A tryptophan, with its broad indole ring, stood on a helix at the site that a nanobody (VHH) was designed to recognize. The target was a bacterial DUF218 domain-containing protein.

Target sequence: MPSSDADLNTVARFLARRDELEPVDLIVLLGSSLLVTAKAAAEALDQGLADEILVSGGIGHSTPWLYESVRGCPDLNSIPVDGRPEAEIIADVLTVRHGVPAEKILIENRSTNCGSNALECKRLLADLGRSPRSLLLIQDPTMQRRTHASFERSWRGEAAPQFISHAPFVPEMVDGVLHPEDQWPFERFLSLLLGEIPRLQDAPAGYGPKGRDFIEHVDIPREVMDAHARVSTT

Starting nanobody: QVQLQESGGGLVQAGGSLRLSCAASGYTDGINVMGWYRQAPGKEREFVAAITRGGITRYADSVKGRFTISRDNAKNTVYLQMNSLKPEDTAVYYCAANSIYPDGYRYWGQGTQVTVSS

Here is the predicted structure of the unmutated complex.
Amino acid sequence: MPSSDADLNTVARFLARRDELEPVDLIVLLGSSLLVTAKAAAEALDQGLADEILVSGGIGHSTPWLYESVRGCPDLNSIPVDGRPEAEIIADVLTVRHGVPAEKILIENRSTNCGSNALECKRLLADLGRSPRSLLLIQDPTMQRRTHASFERSWRGEAAPQFISHAPFVPEMVDGVLHPEDQWPFERFLSLLLGEIPRLQDAPAGYGPKGRDFIEHVDIPREVMDAHARVSTT
Amino acid sequence: QVQLQESGGGLVQAGGSLRLSCAASGYTDGINVMGWYRQAPGKEREFVAAITRGGITRYADSVKGRFTISRDNAKNTVYLQMNSLKPEDTAVYYCAANSIYPDGYRYWGQGTQVTVSS
């Protein structure tokens, strides 16, 4: 029987969607508590995968953890956090830590969740007269797959951009230790990881078309459903 | 909304034991992780222990081997058994719960005082 580490890893590998990288019209950096996502976006920009980064995120469930992440970094102590939208804080991280010029950063700061991230990004791009044909989506690895489906949902029935997902890493449990270390408080990681499967499941309580209709349908492999069930139920 | 009510705090001599309880009420169907944090005067709130609905546990290094977290899913109640208490364990202990719906918001109790005298 697989250990709980193995079951957590099965779920994590599924959630942390990582498509093949290629040049895109725009990098979209979704708000979370993980400063490594800003690093990944800055690296994609530096490698020439796009010329701009759109940072998306208002105040939501990850905001208090983002505040803690920034406060824990001495090199970021010039960045005020309290009461600020995630996108504004993360844009400051891009400029202060990663040297990204402010003119290469677009900000969407009204959204409160992955679904509203996608809708507000679409709205902002339309208001700016922009019609990107491809988007690179960078998010917390636990939310990456749902974020992709949220963006697909926002363009349902329309000519959509190509969406490319890039979780910055794949979380892995090894001998009870989460790698890479120090990305989340462990209880936060567990809550996010194990909560995503019910959200993705296309059922009345979930976020798919048969439920809240916030995302396009996501096929969840039986192996992933079984691993999740073994570690989530009593 | 979720409401959390802690109980079981008090005054105890060093080396003694206490058991904290935290009952969740309201919309509890989506709670997937419950845990304990503590805050001593003049310090930041720090993690103590957490447990998932499926029984996965995590402890702060400072309490490993002395504290045990458990939960009763039918009662939506989490317990913290605190043994071999030290004056450094003196703090207000807060219950926390994380919910699947909406998107992983965390809820806090009002806290219960634990005082460990030498």
């Amino acid at each position: 029987m697989p250990s709980s580490d193995a079951d957590l890893n099965t779920v994590a590998r599924f959630l942390a969607r990582r498509d093949e990288l290629e040049p895109v019209d725009l990098i979209v950096l979704l708000g979370s508590s993980l400063l490594v996502t800003a690093k990944a976006a800055a690296e994609a920009l530096d490698q020439g995968l796009a010329d701009e980064i759109l940072v998306s995120g208002g105040i939501g469930h990850s905001t208090p953890w983002l505040y803690e992440s920034v406060r824990g970094c001495p090199d970021l102590n010039s960045i005020p956090v309290d009461g600020r939208p995630e996108a504004e804080i993360i844009a400051d991280v891009l400029t202060v830590r990663h040297g990204v010029p402010a003119e290469k950063i677009l900000i969407e700061n009204r959204s409160t969740n992955c679904g509203s991230n996608a809708l507000e990004c679409k709205r902002l791009l339309a208001d700016l007269g922009r019609s990107p044909r491809s988007l690179l989506l960078i998010q917390d690895p636990t939310m990456q797959r749902r974020t992709h489906a949220s963006f697909e949902r926002s363009w349902r029935g329309e000519a959509a951009p190509q969406f490319i997902s890039h979780a910055p890493f794949v979380p892995e449990m090894v001998d009870g230790v989460l790698h890479p270390e120090d990305q989340w408080p462990f209880e936060r990681f567990l809550s996010l990881l194990l909560g995503e499967i019910p959200r993705l499941q296309d059922a009345p309580a979930g976020y798919g078309p048969k439920g809240r209709d916030f995302i396009e349908h996501v096929d969840i492999p039986r192996e992933v459903m079984d691993a999740h069930a073994r570690v989530s139920t009593t | 909304q979720v409401q959390l009510q802690e109980s079981g705090g008090g005054l105890v001599q060093a080396g003694g034991s206490l058991r904290l309880s935290c009952a969740a009420s309201g919309y509890t169907d989506g709670i997937n992780v419950m845990g304990w944090y503590r805050q001593a005067p003049g310090k930041e709130r720090e993690f103590v222990a957490a447990i998932t609905r499926g029984g996965i546990t995590r402890y702060a290094d400072s309490v490993k081997g002395r504290f045990t977290i458990s939960r009763d899913n039918a009662k939506n109640t989490v317990y913290l058994q605190m043994n071999s208490l030290k004056p450094e364990d003196t703090a207000v202990y807060y219950c926390a719960a994380n919910s699947i719906y909406p998107d992983g918001y965390r809820y806090w109790g009002q806290g219960t005082q634990v005082t460990v005298s030498s």

All structures and all gains or losses in binding came from computation, not experiment. Residues were numbered sequentially along each chain, without an antibody numbering scheme.

In the starting model, the nanobody's N32 and V33 in CDR1 and N98 in CDR3 gathered around target S191, while its framework residues Y37 and F47 met target E187. CDR2 lay against target L8, F186, L190 and V231, and CDR3 stretched from target H61 and W65 to R199 and Y207. Each round applied an edit to the incumbent, the best design up to that point.

Round 1 tried P102L in CDR3, and the variant was predicted to bind far worse. The proline had only grazed target Y207, yet with leucine the nanobody could not be placed reliably on the target. Because proline restricts the backbone, it may have mattered more for the shape of the loop than for its own contact.

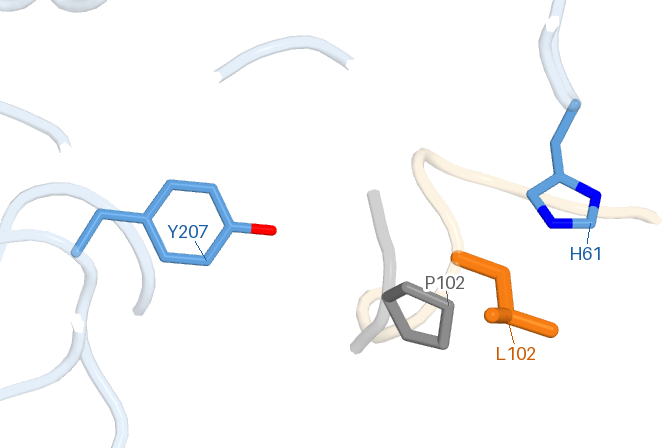
P102L near target H61 and Y207, with the old side chain in gray, the new one in orange and target residues in blue. Dashes in these pictures mark polar contacts in a single prediction; some don't hold up in repeat predictions, and the text doesn't count them.

In round 2, G54A in CDR2 gave a much poorer predicted binder. The glycine had skimmed the end of the target chain, V231 to T234, and the alanine variant had no dependable binding arrangement. Perhaps there was no room for a methyl group, or the turn needed backbone angles that glycine adopts most easily.

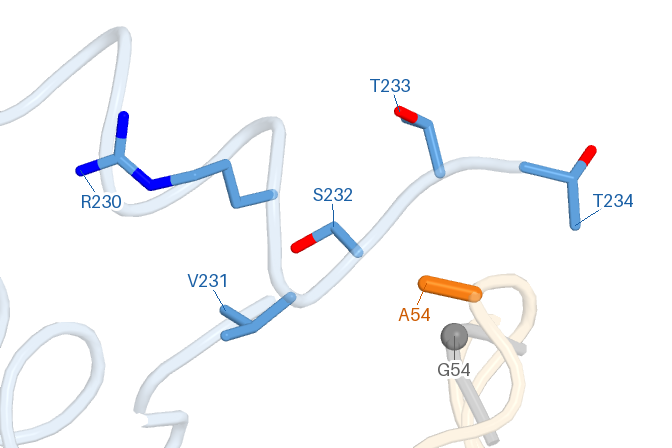
G54A beside target residues R230 to T234.

With R58Y, the CDR2 edit of round 3, the modelled interaction became much weaker. The arginine had rested against target F186, whereas tyrosine left the structure of the complex uncertain. An aromatic neighbour can look like an invitation to add a second ring, but a long, flexible, charged side chain apparently fitted here in a way that a rigid ring could not.

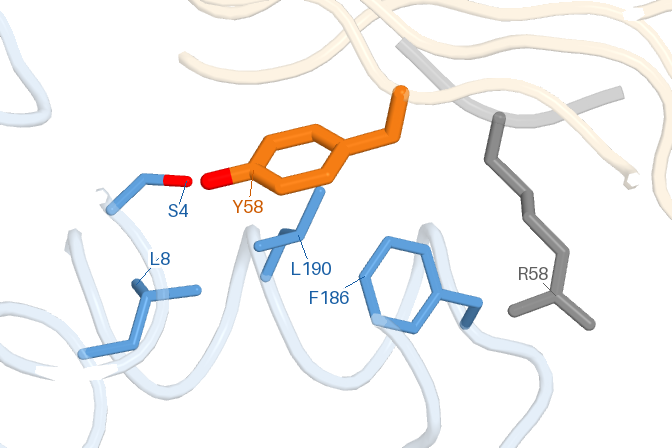
R58Y with target S4, L8, F186 and L190.

Round 4 introduced A50K at the start of CDR2, and predicted binding was far worse. The alanine had made only marginal contact with target E187. Lysine could in principle pair with that glutamate, but no trustworthy complex emerged, possibly because the long side chain crowded the interface. The starting design remained the incumbent.

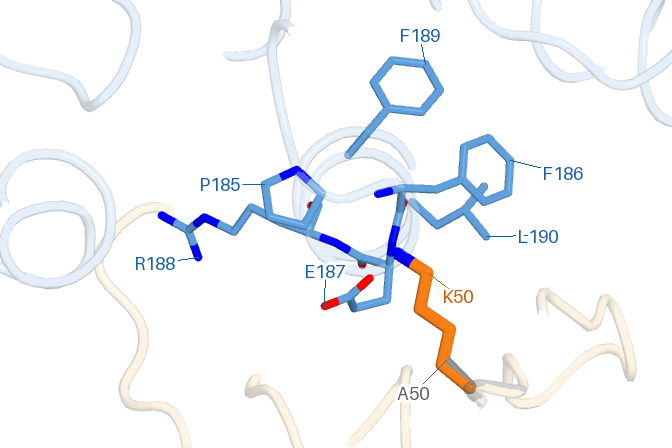
A50K, with the variant laid onto the earlier design's pose, beside target residues P185 to L190.

In round 5, I100V in CDR3 produced a far better predicted binder. Isoleucine had lain against target G195, P198 and R199, with a hydrogen bond from its backbone to R199. Valine, one carbon smaller, kept that bond and the contacts with G195 and P198 but no longer packed against R199. Elsewhere, nanobody T52 gained contact with target L194. The trimmed side chain may have let the nanobody settle more comfortably along this helix. The edit was carried forward.

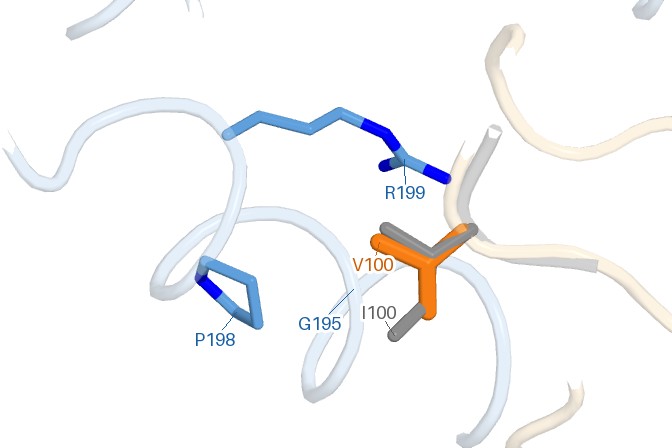
I100V against target G195, P198 and R199.

Round 6 added N98F in CDR3 to this new incumbent, and the modelled interaction grew far weaker. Asparagine had sat against target S191. The phenylalanine variant could not be positioned with any certainty, leaving no new contacts to explain the result, and it was set aside.

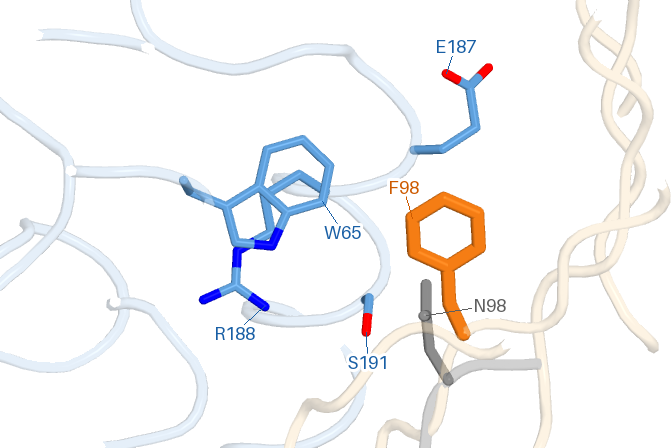
N98F among target W65, E187, R188 and S191.

The R53E variant of round 7, a charge reversal in CDR2, was predicted to bind better. Arginine had brushed target S232 and T234, glutamate brushed only S232, and nanobody T52 lost its contact with target L194. These contacts did not account for the gain, although a longer-range electrostatic effect was possible. The incumbent became I100V/R53E.

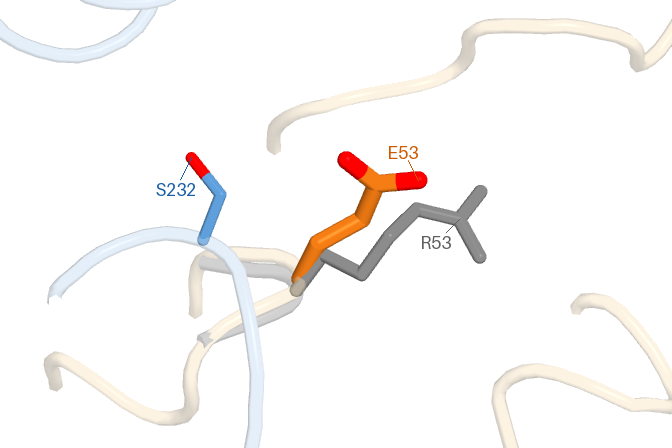
R53E next to target S232.

Round 8 tested V100S, which made a much poorer predicted binder. Serine preserved the backbone hydrogen bond to target R199 but gave up the packing against target G195 and P198. Nanobody P102 gained a backbone hydrogen bond to target Y207, while nanobody S99 and Y101 lost hydrogen bonds to target R199 and P198, respectively, and nanobody D103 lost its salt bridge to target R146. A small polar side chain probably covered the helix too poorly to hold the surrounding loop in place.

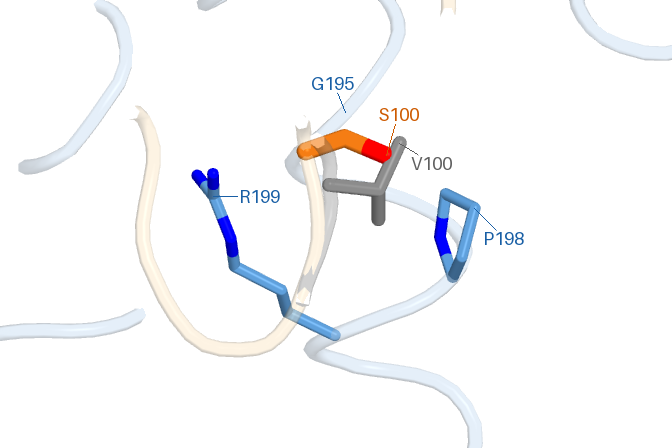
V100S with target G195, P198 and R199.

In round 9, N98F was made on the I100V/R53E incumbent, and the modelled interaction became stronger. Where asparagine had reached only target S191, the phenyl ring also lay against target W65 and E187. That broader coverage plausibly outweighed a lost contact between nanobody Y105 and target G60. The only sequence difference from the round 6 variant was R53E, so the value of the ring depended on a residue in another loop, for reasons the contacts did not reveal. I100V/R53E/N98F became the incumbent.

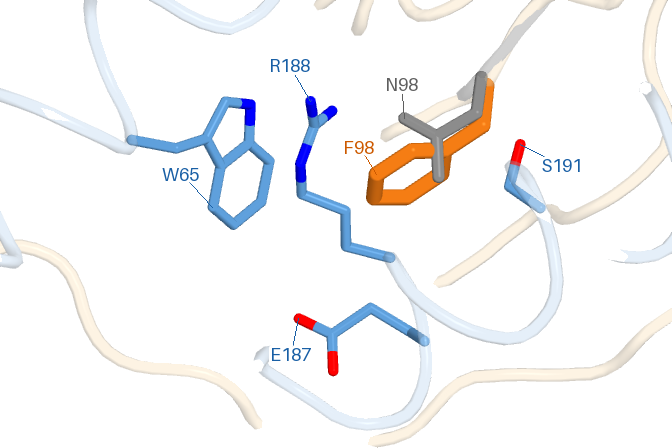
N98F surrounded by target W65, E187, R188 and S191.

V100Y, in round 10, left predicted binding about the same. Tyrosine retained valine's contacts and added packing against target R199. Nanobody I56, P102 and D103 gained contacts with target S4, Y207 and H61, respectively, but nanobody S99 lost its hydrogen bond to target R199 and nanobody Y101 came away from target P198. Gains and losses seemed to cancel, and valine stayed.

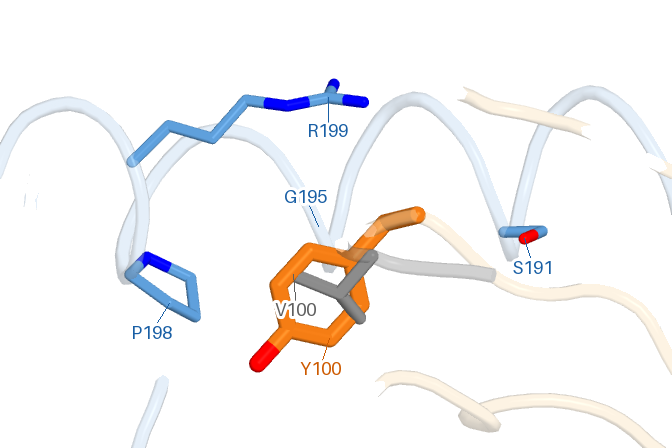
V100Y alongside target S191, G195, P198 and R199.

Round 11 tried V100D, and the variant was predicted to bind much worse. In place of valine's fit against target G195 and P198, there was no credible model of the complex. Although target R199 offered a positive charge nearby, stripping water from a carboxylate to lay it on glycine and proline was likely too costly.

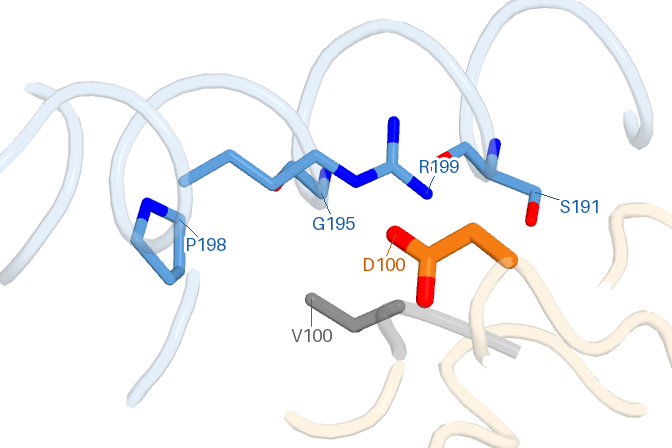
V100D near target S191, G195, P198 and R199.

In round 12, D103E in CDR3 yielded a better predicted binder. In the incumbent, aspartate had formed a salt bridge with target R146, packed against target R199 and Y207, and hydrogen-bonded to Y207. Glutamate formed salt bridges with both arginines, packed against target L192 and R199, and kept a side-chain hydrogen bond to Y207. Its extra methylene presumably supplied the reach to engage both charges.

Nanobody I56 also gained contact with target S4, while CDR3 gave up some contacts, including the packing of its V100 against target P198 and the hydrogen bond from its S99 to target R199. The incumbent was now I100V/R53E/N98F/D103E.

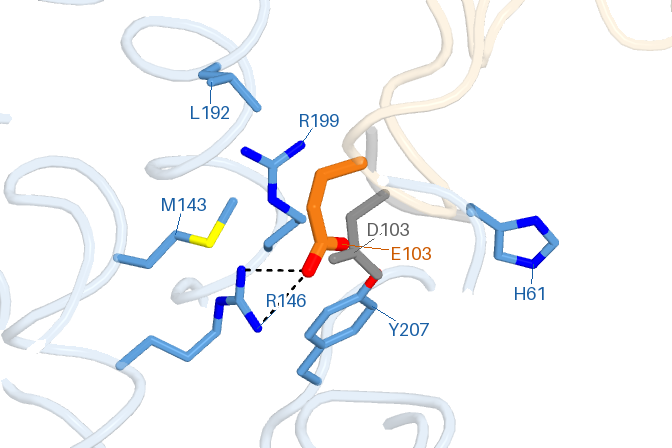
D103E among target H61, M143, R146, L192, R199 and Y207.

Round 13 made Y101F in CDR3, with essentially no change in the modelled interaction. Like tyrosine, phenylalanine lay against target P198, R199 and A205, and it also reached target Y207. The hydroxyl therefore appeared dispensable, but removing it brought no clear advantage, and the incumbent stood.

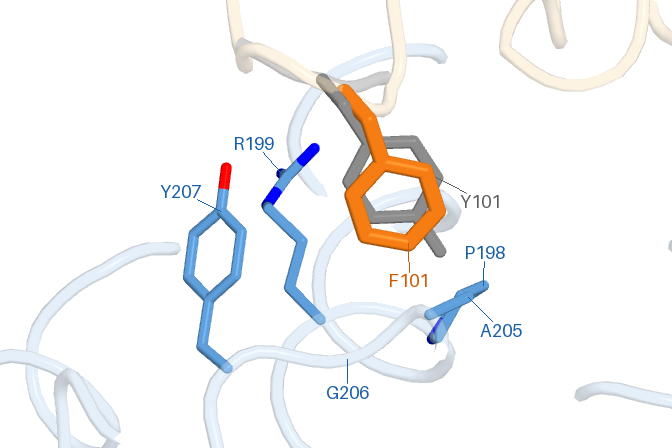
Y101F with target P198, R199, A205, G206 and Y207.

With Y101N in round 14, the nanobody was predicted to bind worse. Asparagine formed a hydrogen bond to target Y207 but lost the ring's packing against target P198, R199 and A205. The polar contact seemed an incomplete replacement for a broad, flat surface.

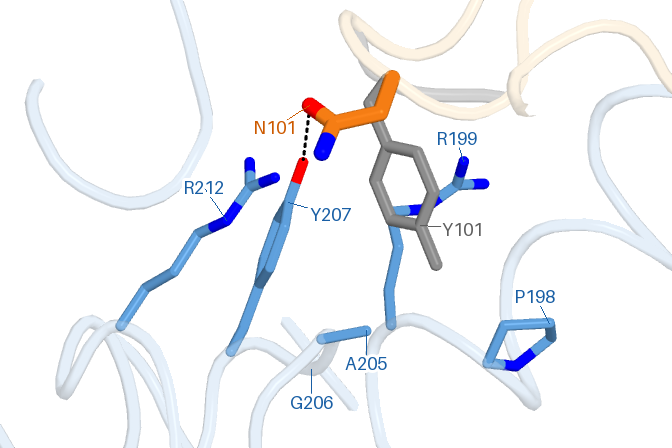
Y101N near target P198, R199, A205, Y207 and R212.

Round 15 applied V100Y to the incumbent that now carried E103, and the modelled interaction weakened. Valine had packed only against target G195, whereas tyrosine also covered target P198 and R199, and new hydrogen bonds formed to target H61, Y207 and R212. However, nanobody Y101 lost its packing against target R199 and A205, and nanobody E103 lost its salt bridge to target R146. An edit that had been neutral in round 10 now appeared to displace more valuable neighbours.

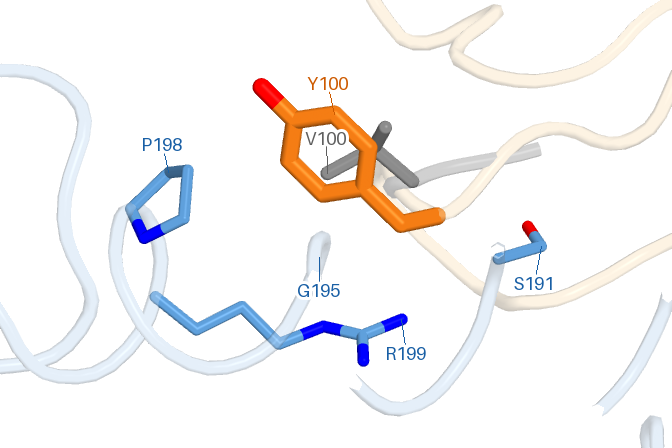
V100Y beside target S191, G195, P198 and R199.

In round 16, Y101L gave a far poorer predicted binder. Leucine scarcely reached target R199, where tyrosine had spanned P198, R199 and A205. Nanobody E103 also lost its salt bridge to target R146, its packing against R199 and its hydrogen bond to Y207. New contacts from nanobody V100 to target S191 and from nanobody P102 to target Y207 did not compensate. Hydrophobicity alone thus seemed insufficient, and the ring may have helped to position the glutamate.

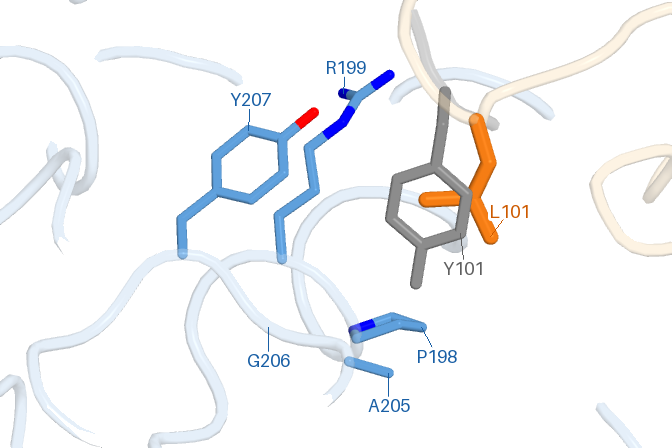
Y101L with target P198, R199, A205, G206 and Y207.

The best design overall was the incumbent from round 12, R53E/N98F/I100V/D103E. It was predicted to bind far better than the starting nanobody, and its interface was modelled with confidence.

Final nanobody: QVQLQESGGGLVQAGGSLRLSCAASGYTDGINVMGWYRQAPGKEREFVAAITEGGITRYADSVKGRFTISRDNAKNTVYLQMNSLKPEDTAVYYCAAFSVYPEGYRYWGQGTQVTVSS

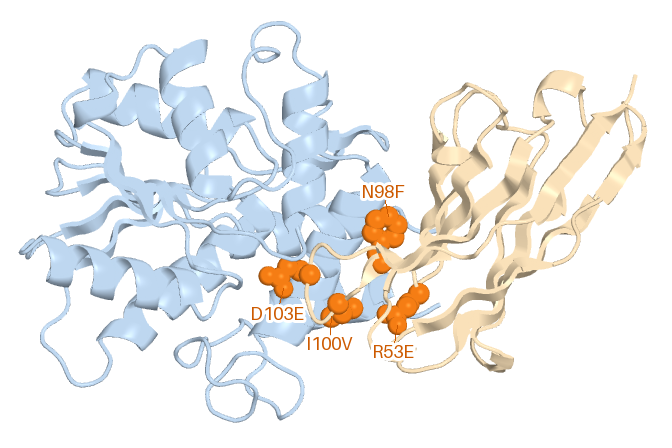
The whole final complex, with the target in pale blue, the nanobody in pale orange and the side chains that differ from the start as orange spheres.

Taken together, the predictions favored a binder that followed the target's helical stretch from F186 to R199, with CDR3 carrying much of the interface. At nanobody position 103 they favored glutamate, long enough to pair with both target R146 and R199. Position 101 did best with an aromatic ring over target P198, R199 and A205, and position 100 with a compact, nonpolar valine against target G195. Phenylalanine at 98 spanned target W65, E187, R188 and S191, but helped only once position 53 held glutamate. Nanobody N32, V33, Y37 and F47 kept their contacts with target S191 and E187, although no edit tested them.

The predictions disfavored serine, aspartate or the original isoleucine at nanobody position 100, where tyrosine was neutral at best, and asparagine or leucine at 101. They also favored keeping nanobody A50 small, G54 as glycine, R58 as arginine and P102 as proline, each on the evidence of a single substitution. Of these, only R58 had made substantial contact at the start, so a light touch on the target was no sign that a residue could be freely replaced.